A proline, its ring fused to its own backbone, sits near the start of a helix in bS20, a small ribosomal subunit protein from Thermodesulfobacteriota. This protein is our target, and the binder is a nanobody of 113 residues. All structures and binding outcomes here are computed, and none is measured.

Target: MAYHKSALKRARQSKERRMRNMSSKSMAKTAVKAVVAAVEENKAPEAGEALKKAVSVLQKIAGKKVIHRKKASRKISRLTRRVNKLDSAKAAPAA

Starting binder: QVQLQESGGGLVQAGGSLRLSCAASGNDLRYSSTGWYRQAPGKEREFVAAIRRLEPPDYADSVKGRFTISRDNAKNTVYLQMNSLKPEDTAVYYCASSGGAYWGQGTQVTVSS

Structure prediction before any mutation:
């Protein structure tokens, strides 16, 4: 019966890993949505702060192999360019 | 509260060099565009240079090849290296970040003939 305990342990650990991965992906999705929302509302300071958080989350979950590093890098790059557009080319003031 | 502080202005003869600094507190310049603008007496404020994350710097045509913008992330500071200065570069120089949401107080640059 000892091997039955190790099978139960493996099942519990697999479930816990899946739940942690889903939580990590949910946090990344929330952080990305915050960037997009701030950009769509033309809120440059808020978009910059949201971008900082989204970069941190995406880099962290890529380091944990929840997502591929290349996917994280591509998403970071695309979000960054969107925030840069909001800050306007040549950093010209709105007035 | 975001604050930007310019420094490094002064009087310099034509052909000389100055380095301006824009030190920021309350935000992170890695995650916003930062630019330099200048305003001469009786003239409108004009764009000089900008630095953004993951993109090359941008410069006004009048300063290309003479001015270099850079950022020191550890100091949260943006620099403007101004070489081969001309009298027409005389102005108050301002830094701005986050799409013009935050501005410094300005630093005077005077280039004598």
């Amino acid at each position: 019966m000892a091997y039955h305990k190790s099978a139960l342990k493996r099942a519990r650990q697999s479930k816990e890993r899946r739940m942690r991965n889903m939580s990590s992906k949910s946090m990344a999705k929330t952080a990305v949505k915050a960037v997009v929302a701030a950009v769509e509302e033309n809120k440059a300071p808020e978009a910059g702060e949201a971008l900082k958080k989204a970069v941190s989350v995406l880099q962290k979950i890529a380091g944990k192999k929840v997502i591929h590093r290349k996917k994280a890098s591509r998403k970071i790059s695309r979000l960054t360019r969107r925030v840069n557009k909001l800050d306007s080319a040549k950093a010209a003031p709105a007035a | 509260q975001v604050q930007l502080q310019e420094s490094g202005g002064g009087l310099v003869q034509a052909g000389g060099s100055l380095r301006l600094s824009c030190a920021a507190s309350g935000n992170d310049l890695r995650y916003s565009s930062t630019g330099w603008y200048r305003q001469a007496p009786g003239k409108e404020r004009e764009f000089v240079a900008a630095i953004r994350r993951l993109e090359p710097p941008d410069y006004a045509d009048s300063v290309k090849g003479r001015f270099t913008i850079s950022r020191d992330n550890a100091k949260n500071t943006v620099y403007l290296q101004m070489n081969s200065l001309k009298p027409e570069d005389t102005a108050v120089y301002y830094c701005a970040s986050s799409g013009g949401a935050y501005w410094g107080q300005g630093t005077q640059v005077t280039v004598s003939s």

Numbering is sequential along each chain and follows no antibody scheme. Each trial edits the reference, meaning the best design so far. The first reference is the starting binder, which cannot be placed reliably on the target.

## Trial 1: A101Y

Is a colleague right that A101Y, in CDR3, weakens binding?

Prediction: No, it binds more strongly and becomes the reference.

The binder now finds a definite position, with its Tyr101 against target Pro45 and Lys90. An aromatic ring probably offers the proline a broad surface that alanine cannot.

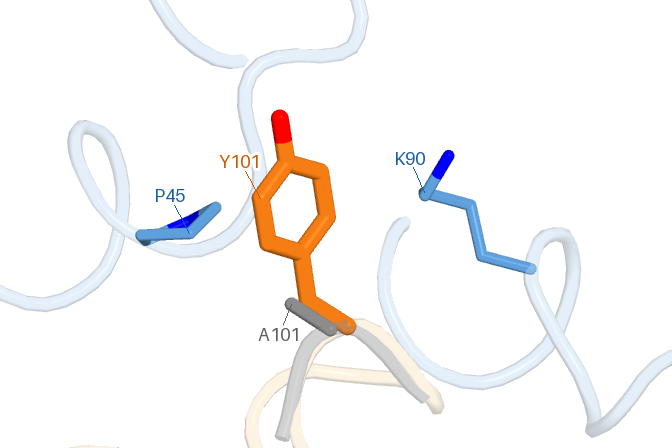
A101Y near target Pro45 and Lys90, with the old side chain gray, the new one orange and target residues blue. Dashes in these pictures mark polar contacts in a single prediction; the discussion ignores those that don't recur across predictions.

## Trial 2: G100W

Does the binder hold more tightly with G100W, next door in CDR3?

Prediction: Yes, more tightly, so the edit is kept.

Binder Gly100 has no lasting contact, whereas Trp100 rests on target Asp87. Binder Ser33 trades Asp87 for a hydrogen bond to the target's Asn84 backbone, and binder Gly99 gains a backbone-to-backbone hydrogen bond with target Ser88. The large ring may help seat CDR3 along this target loop.

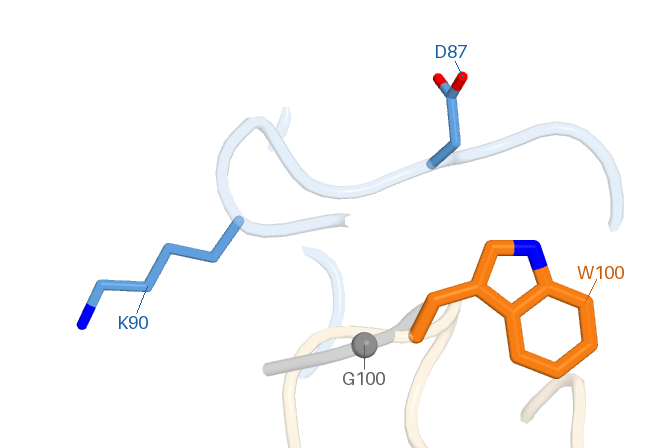
G100W with target Asp87 and Lys90.

## Trial 3: S32H

Would S32H, in CDR1, leave binding unaffected?

Prediction: No, binding rises, and this variant is the new reference.

Binder Ser32 makes no steady contact. His32 reaches target Pro45, Gly48 and Glu49 and hydrogen-bonds to the glutamate, although binder Ser33 loses its bond to Asn84. A compact polar ring plausibly fits the space over the glycine while satisfying the nearby acid.

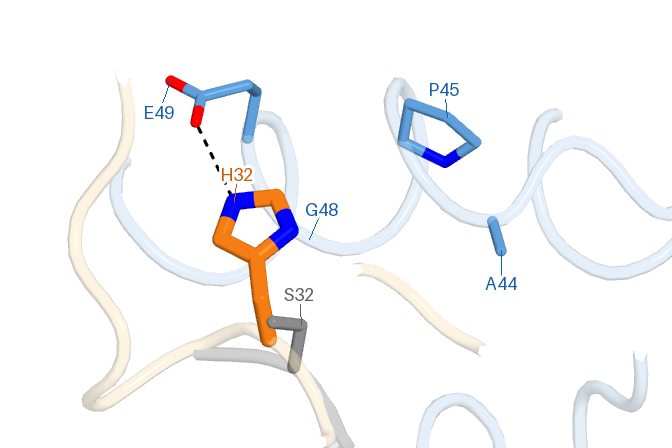
S32H with target Pro45, Gly48 and Glu49.

## Trial 4: R52I+L54I

Does the binder attach better after R52I+L54I, both in CDR2?

Prediction: No, it attaches far less well.

Binder Ile52 keeps the arginine's contact with target Asn84 and adds Asp87, while Ile54 meets target Thr80 as leucine does. Binder Arg53 swaps its backbone hydrogen bond to Asn84 for other contacts there and at Val83, and framework Arg45 leaves target Pro93. Either edit could be responsible.

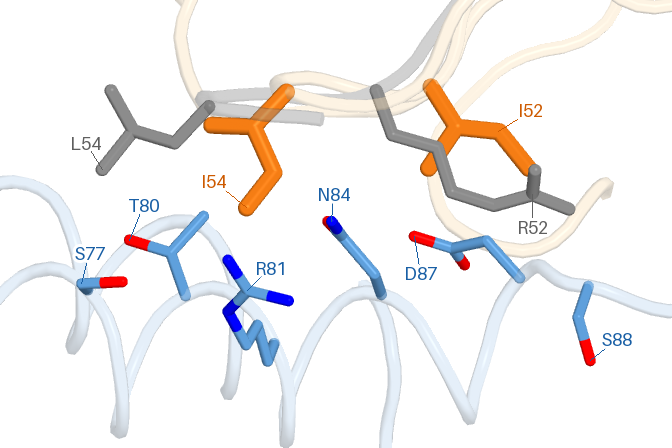
R52I+L54I with target Thr80, Asn84 and Asp87.

## Trial 5: R52L

Where does R52L alone stand relative to the reference?

Prediction: Far behind it.

Binder Leu52 still touches target Asn84, but binder Asp28 and Arg45 lose their packing against target Lys52 and Pro93. As with isoleucine, a hydrocarbon replaces a positive charge near target Asp87, which may make it a poor match for this polar patch.

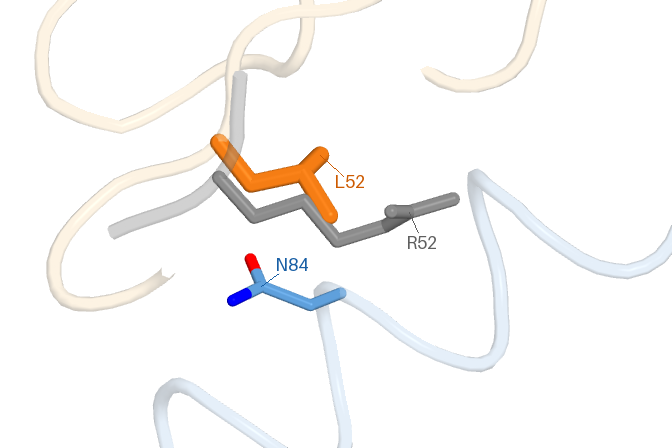
R52L with target Asn84.

## Trial 6: H32W

Would you agree with a colleague that H32W binds more poorly?

Prediction: Yes, far more poorly.

Binder His32 fits against target Pro45, Gly48 and Glu49, but with tryptophan no dependable binding arrangement emerges. The double ring may be too bulky to lie so close to the helix.

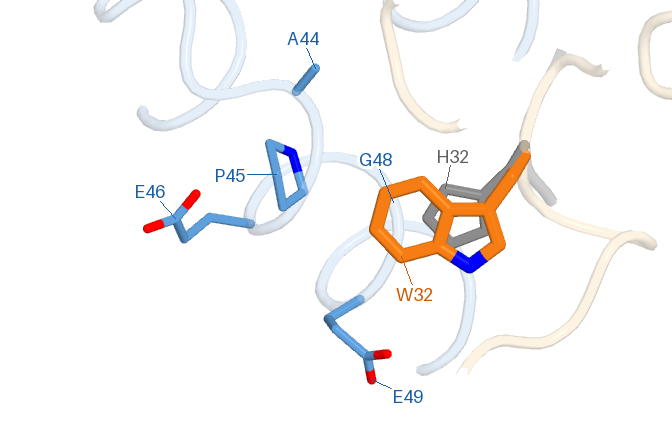
H32W with target Pro45, Gly48 and Glu49.

## Trial 7: Y31T

Does Y31T, in CDR1, tighten binding?

Prediction: No, binding is much weaker.

Binder Tyr31 covers target Leu51, Lys52 and Val55, a largely nonpolar stretch if we include the lysine's carbon chain. Threonine is probably too short to span it, and the binder's placement becomes uncertain.

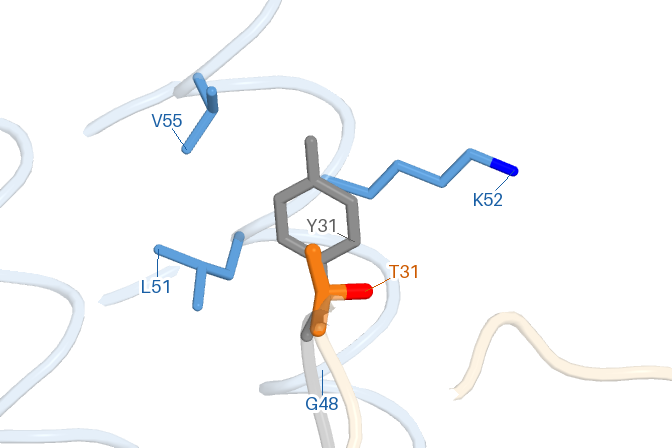
Y31T with target Leu51, Lys52 and Val55.

## Trial 8: D28R

Is binding indifferent to D28R, also in CDR1?

Prediction: No, it drops sharply.

Binder Asp28 lies against target Lys52 and forms a salt bridge with it. Arginine presumably turns that attraction into repulsion, and the complex no longer has a reliable arrangement.

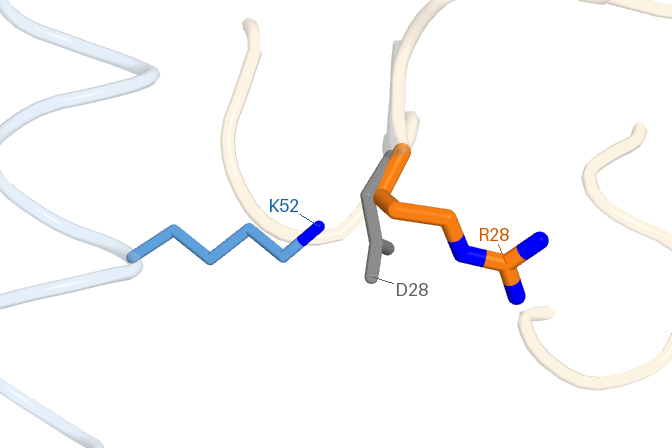
D28R with target Lys52.

## Trial 9: L54S

Can you say whether L54S improves attachment?

Prediction: No, the binder attaches far less well.

Binder Leu54 sits against target Thr80, whereas serine only grazes Thr80 and Asn84. Binder Arg45 also loses target Pro93. The threonine's methyl group may need a larger nonpolar partner.

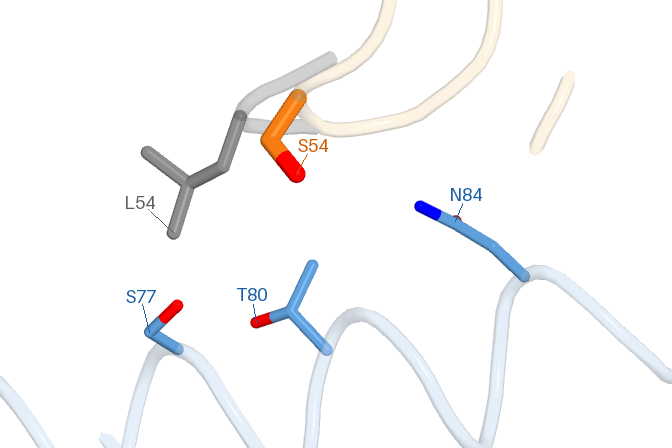
L54S with target Thr80 and Asn84.

## Trial 10: S33R+R53Y

How does S33R+R53Y, spanning CDR1 and CDR2, compare with the reference?

Prediction: It comes out ahead, and both edits are carried forward.

Binder Ser33 skims target Asn84, and Arg33 extends that light touch through Lys85, Leu86 and Asp87. Binder Tyr53 preserves the arginine's contact with target Thr80 and its backbone hydrogen bond to Asn84, while binder Glu55 stops packing against Asn84. These small differences do not explain the gain, and neither edit can claim it alone.

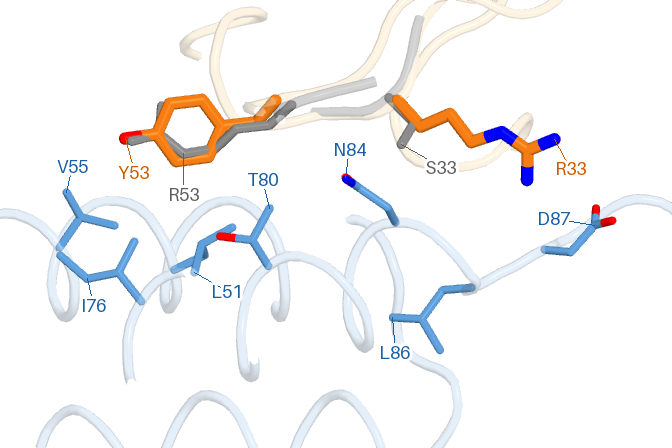
S33R+R53Y with target Thr80, Asn84, Leu86 and Asp87.

## Trial 11: W100Y

A colleague expects W100Y to bind more poorly; is that so?

Prediction: Yes, it binds more poorly.

In the current reference, binder Trp100 rests on target Ala89. Tyrosine instead meets Ala91 and Pro93 and hydrogen-bonds to the Ala91 backbone. Binder Glu55 regains its packing with target Asn84, but Gly99 loses its backbone bond to Ser88. The new contacts apparently fail to make up for the altered seating of CDR3.

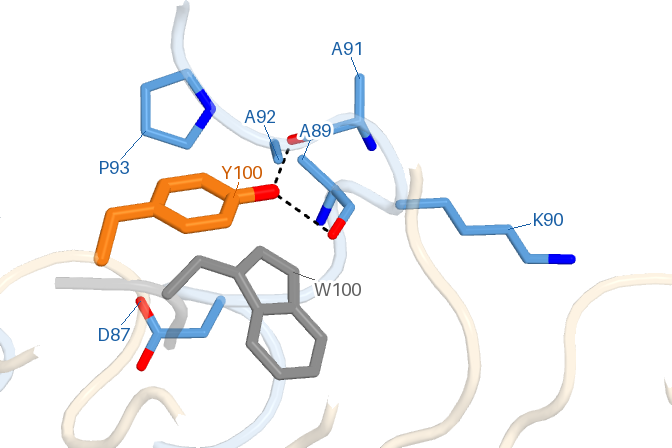
W100Y with target Ala89, Ala91 and Pro93.

## Trial 12: S98Y+Y101R

Does S98Y+Y101R, both in CDR3, give tighter binding?

Prediction: No, binding is much weaker.

In the reference, binder Ser98 and Tyr101 both touch target Pro45, and Tyr101 also meets Ser88. The variant has no trustworthy placement. Crowding at position 98, loss of the ring at 101, or both could be the cause.

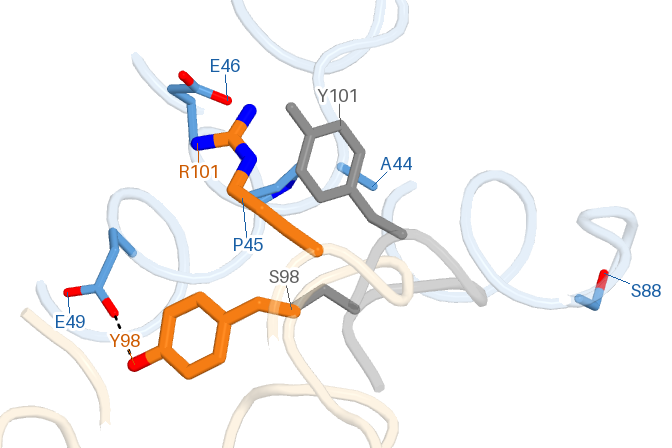
S98Y+Y101R with target Pro45 and Ser88.

## Trial 13: R52W

Would binding stay the same with R52W?

Prediction: No, it falls steeply.

Binder Trp52 touches target Asn84 just as arginine does, so the contacts offer no explanation. Isoleucine, leucine and tryptophan all remove the positive charge, which suggests that charge or polarity matters here.

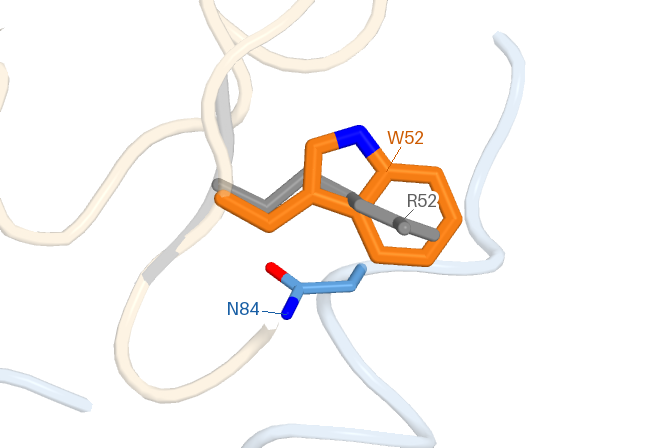
R52W with target Asn84.

## Trial 14: R33S+W100G

Is attachment better after R33S+W100G, which restores the starting residues at both positions?

Prediction: No, the binder attaches less well.

Binder Ser33 brushes only target Asn84, and Gly100 gives up the tryptophan's contact with Ala89. Binder Arg52 gains a salt bridge to target Asp87 and Glu55 packs against Asn84, without rescuing the design. Losing tryptophan is a plausible cause given trial 2, though the edits are not separated here.

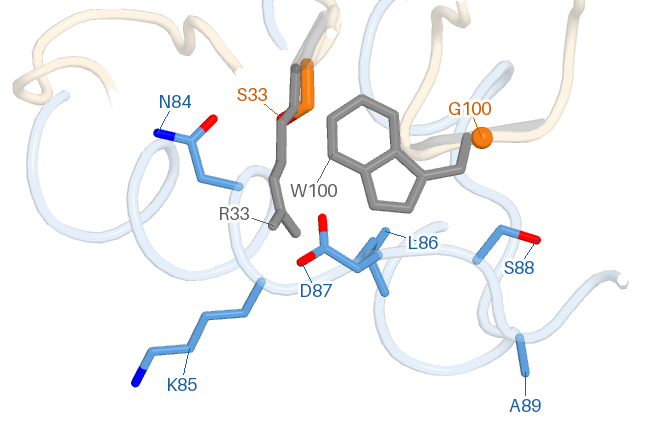
R33S+W100G with target Asn84, Asp87 and Ala89.

## Trial 15: H32T

Where would you place H32T against the reference?

Prediction: Far behind it.

Binder Thr32 only glances off target Ala44, Gly48, Val83 and Asn84, losing the histidine's grip on Pro45 and Glu49. A new contact between binder Arg45 and target Ala92 does not compensate. Serine and threonine seem too short here, and tryptophan too large.

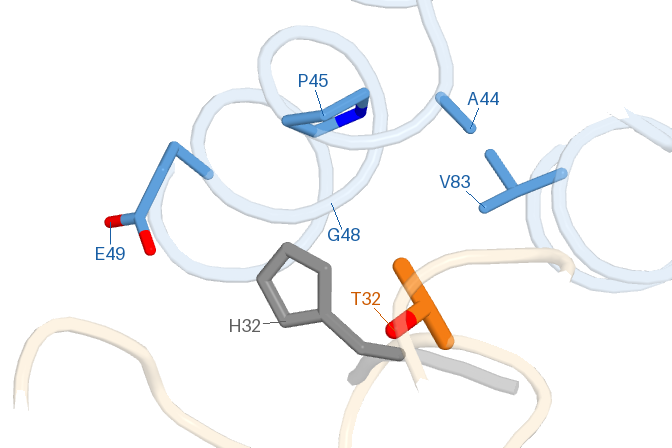
H32T with target Pro45, Gly48 and Glu49.

## Trial 16: Y31K+S98Y

Is your colleague correct that Y31K+S98Y weakens binding?

Prediction: Yes, and by a large margin.

Binder Tyr31 covers target Leu51, Lys52 and Val55, and Ser98 touches Pro45, but the variant cannot be positioned with confidence. Lysine may be repelled by target Lys52, and tyrosine may crowd the proline. Neither edit is tested alone.

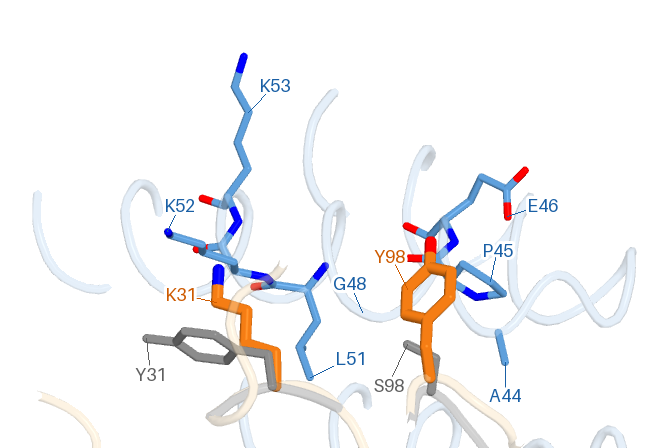
Y31K+S98Y laid onto the earlier design's pose, with target Pro45, Leu51 and Lys52.

## Trial 17: G99K

Does G99K, in CDR3, make the binder hold more tightly?

Prediction: No, binding is weaker.

Binder Lys99 touches target Ala44 and Asp87 and hydrogen-bonds to the Leu86 backbone. Binder Arg33, Phe47 and Glu55 also gain packing, against target Asp87, Lys90 and Asn84 respectively. Yet the glycine's backbone bond to target Ser88 disappears, and that close approach may be worth more than the additions.

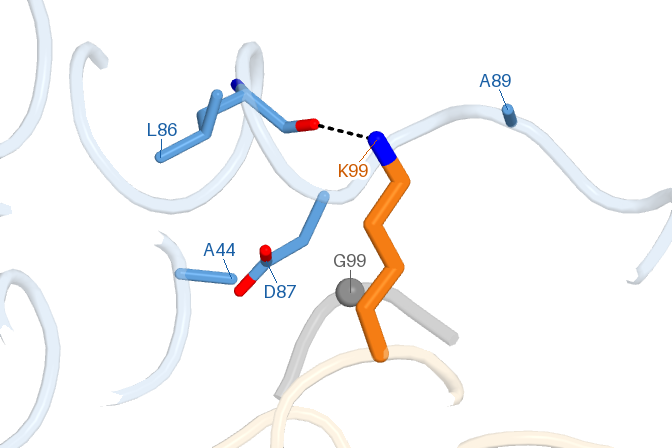
G99K with target Ala44, Leu86 and Asp87.

## Trial 18: Y53H

Would Y53H leave binding as it is?

Prediction: No, it drops a long way.

Binder His53 retains the tyrosine's contact with target Thr80 and backbone bond to Asn84, but the whole binder shifts. Its Asn27, Tyr101 and Trp103 pick up target Glu49, Glu46 and Ala92, while His32 loses packing with Glu49, Ser98 leaves Pro45 and Gly99 releases Ser88. The longer tyrosine or arginine may hold the binder's position better than histidine.

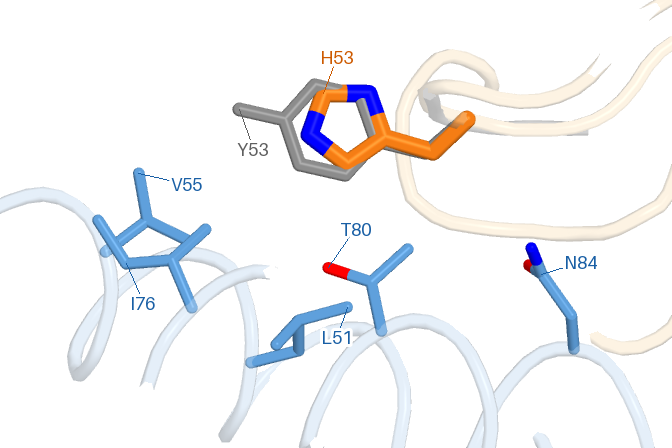
Y53H with target Thr80 and Asn84.

## Trial 19: S98A

Does the binder attach better with S98A?

Prediction: No, it attaches less well.

Binder Ala98 touches target Pro45 as serine does, so the contacts leave the loss unexplained. The hydroxyl might help shape CDR3.

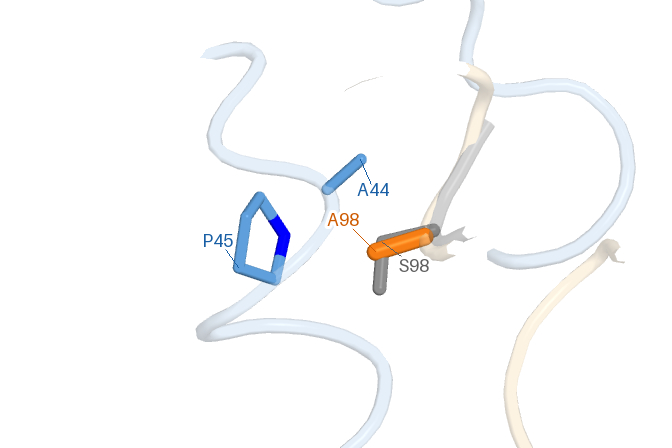
S98A with target Ala44 and Pro45.

## What the target wants

The best design overall comes from trial 10 and carries S32H+S33R+R53Y+G100W+A101Y. It is predicted to bind far better than the starting binder, with a confidently modelled interface.

Final binder: QVQLQESGGGLVQAGGSLRLSCAASGNDLRYHRTGWYRQAPGKEREFVAAIRYLEPPDYADSVKGRFTISRDNAKNTVYLQMNSLKPEDTAVYYCASSGWYYWGQGTQVTVSS

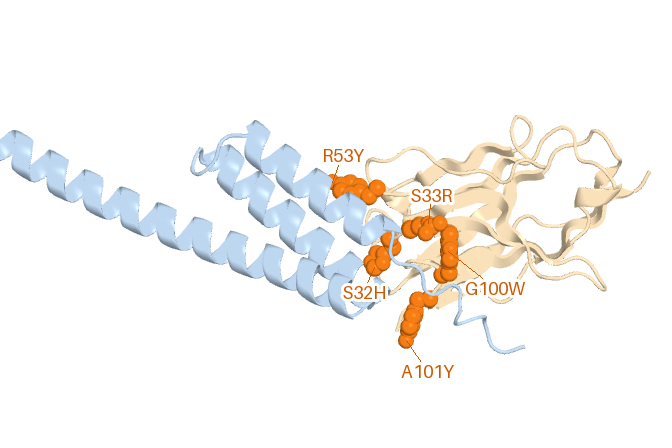
The final complex, with the target pale blue, the binder pale orange and side chains that differ from the start as orange spheres.

Along the target helix bearing Pro45, the predictions favor an acidic binder Asp28 opposite Lys52, an aromatic Tyr31 over Leu51 and Val55, and a medium-sized polar His32 that bonds to Glu49. Pro45 itself is surrounded by binder His32, Tyr101, Tyr102 and the small, polar Ser98.

At target Thr80 and Asn84, they favor a charged binder Arg52, a nonpolar Leu54, and Tyr53, whose benefit is seen only together with Arg33. Binder Glu55 adds a hydrogen bond to Asn84. Along the target's terminal loop, they favor binder Gly99 bonding to the Ser88 backbone and a large Trp100 on Ala89, with framework Trp103 resting on Pro93.

The predictions argue against reversing the charge at binder position 28, shrinking 31, 53, 54 or 100, resizing 32, making 52 hydrophobic, removing the hydroxyl at 98 or putting lysine at 99. Tyrosine at 98 is suspect, though only tried in pairs. Extra contacts alone are a poor guide, since several variants gain them while predicted binding falls.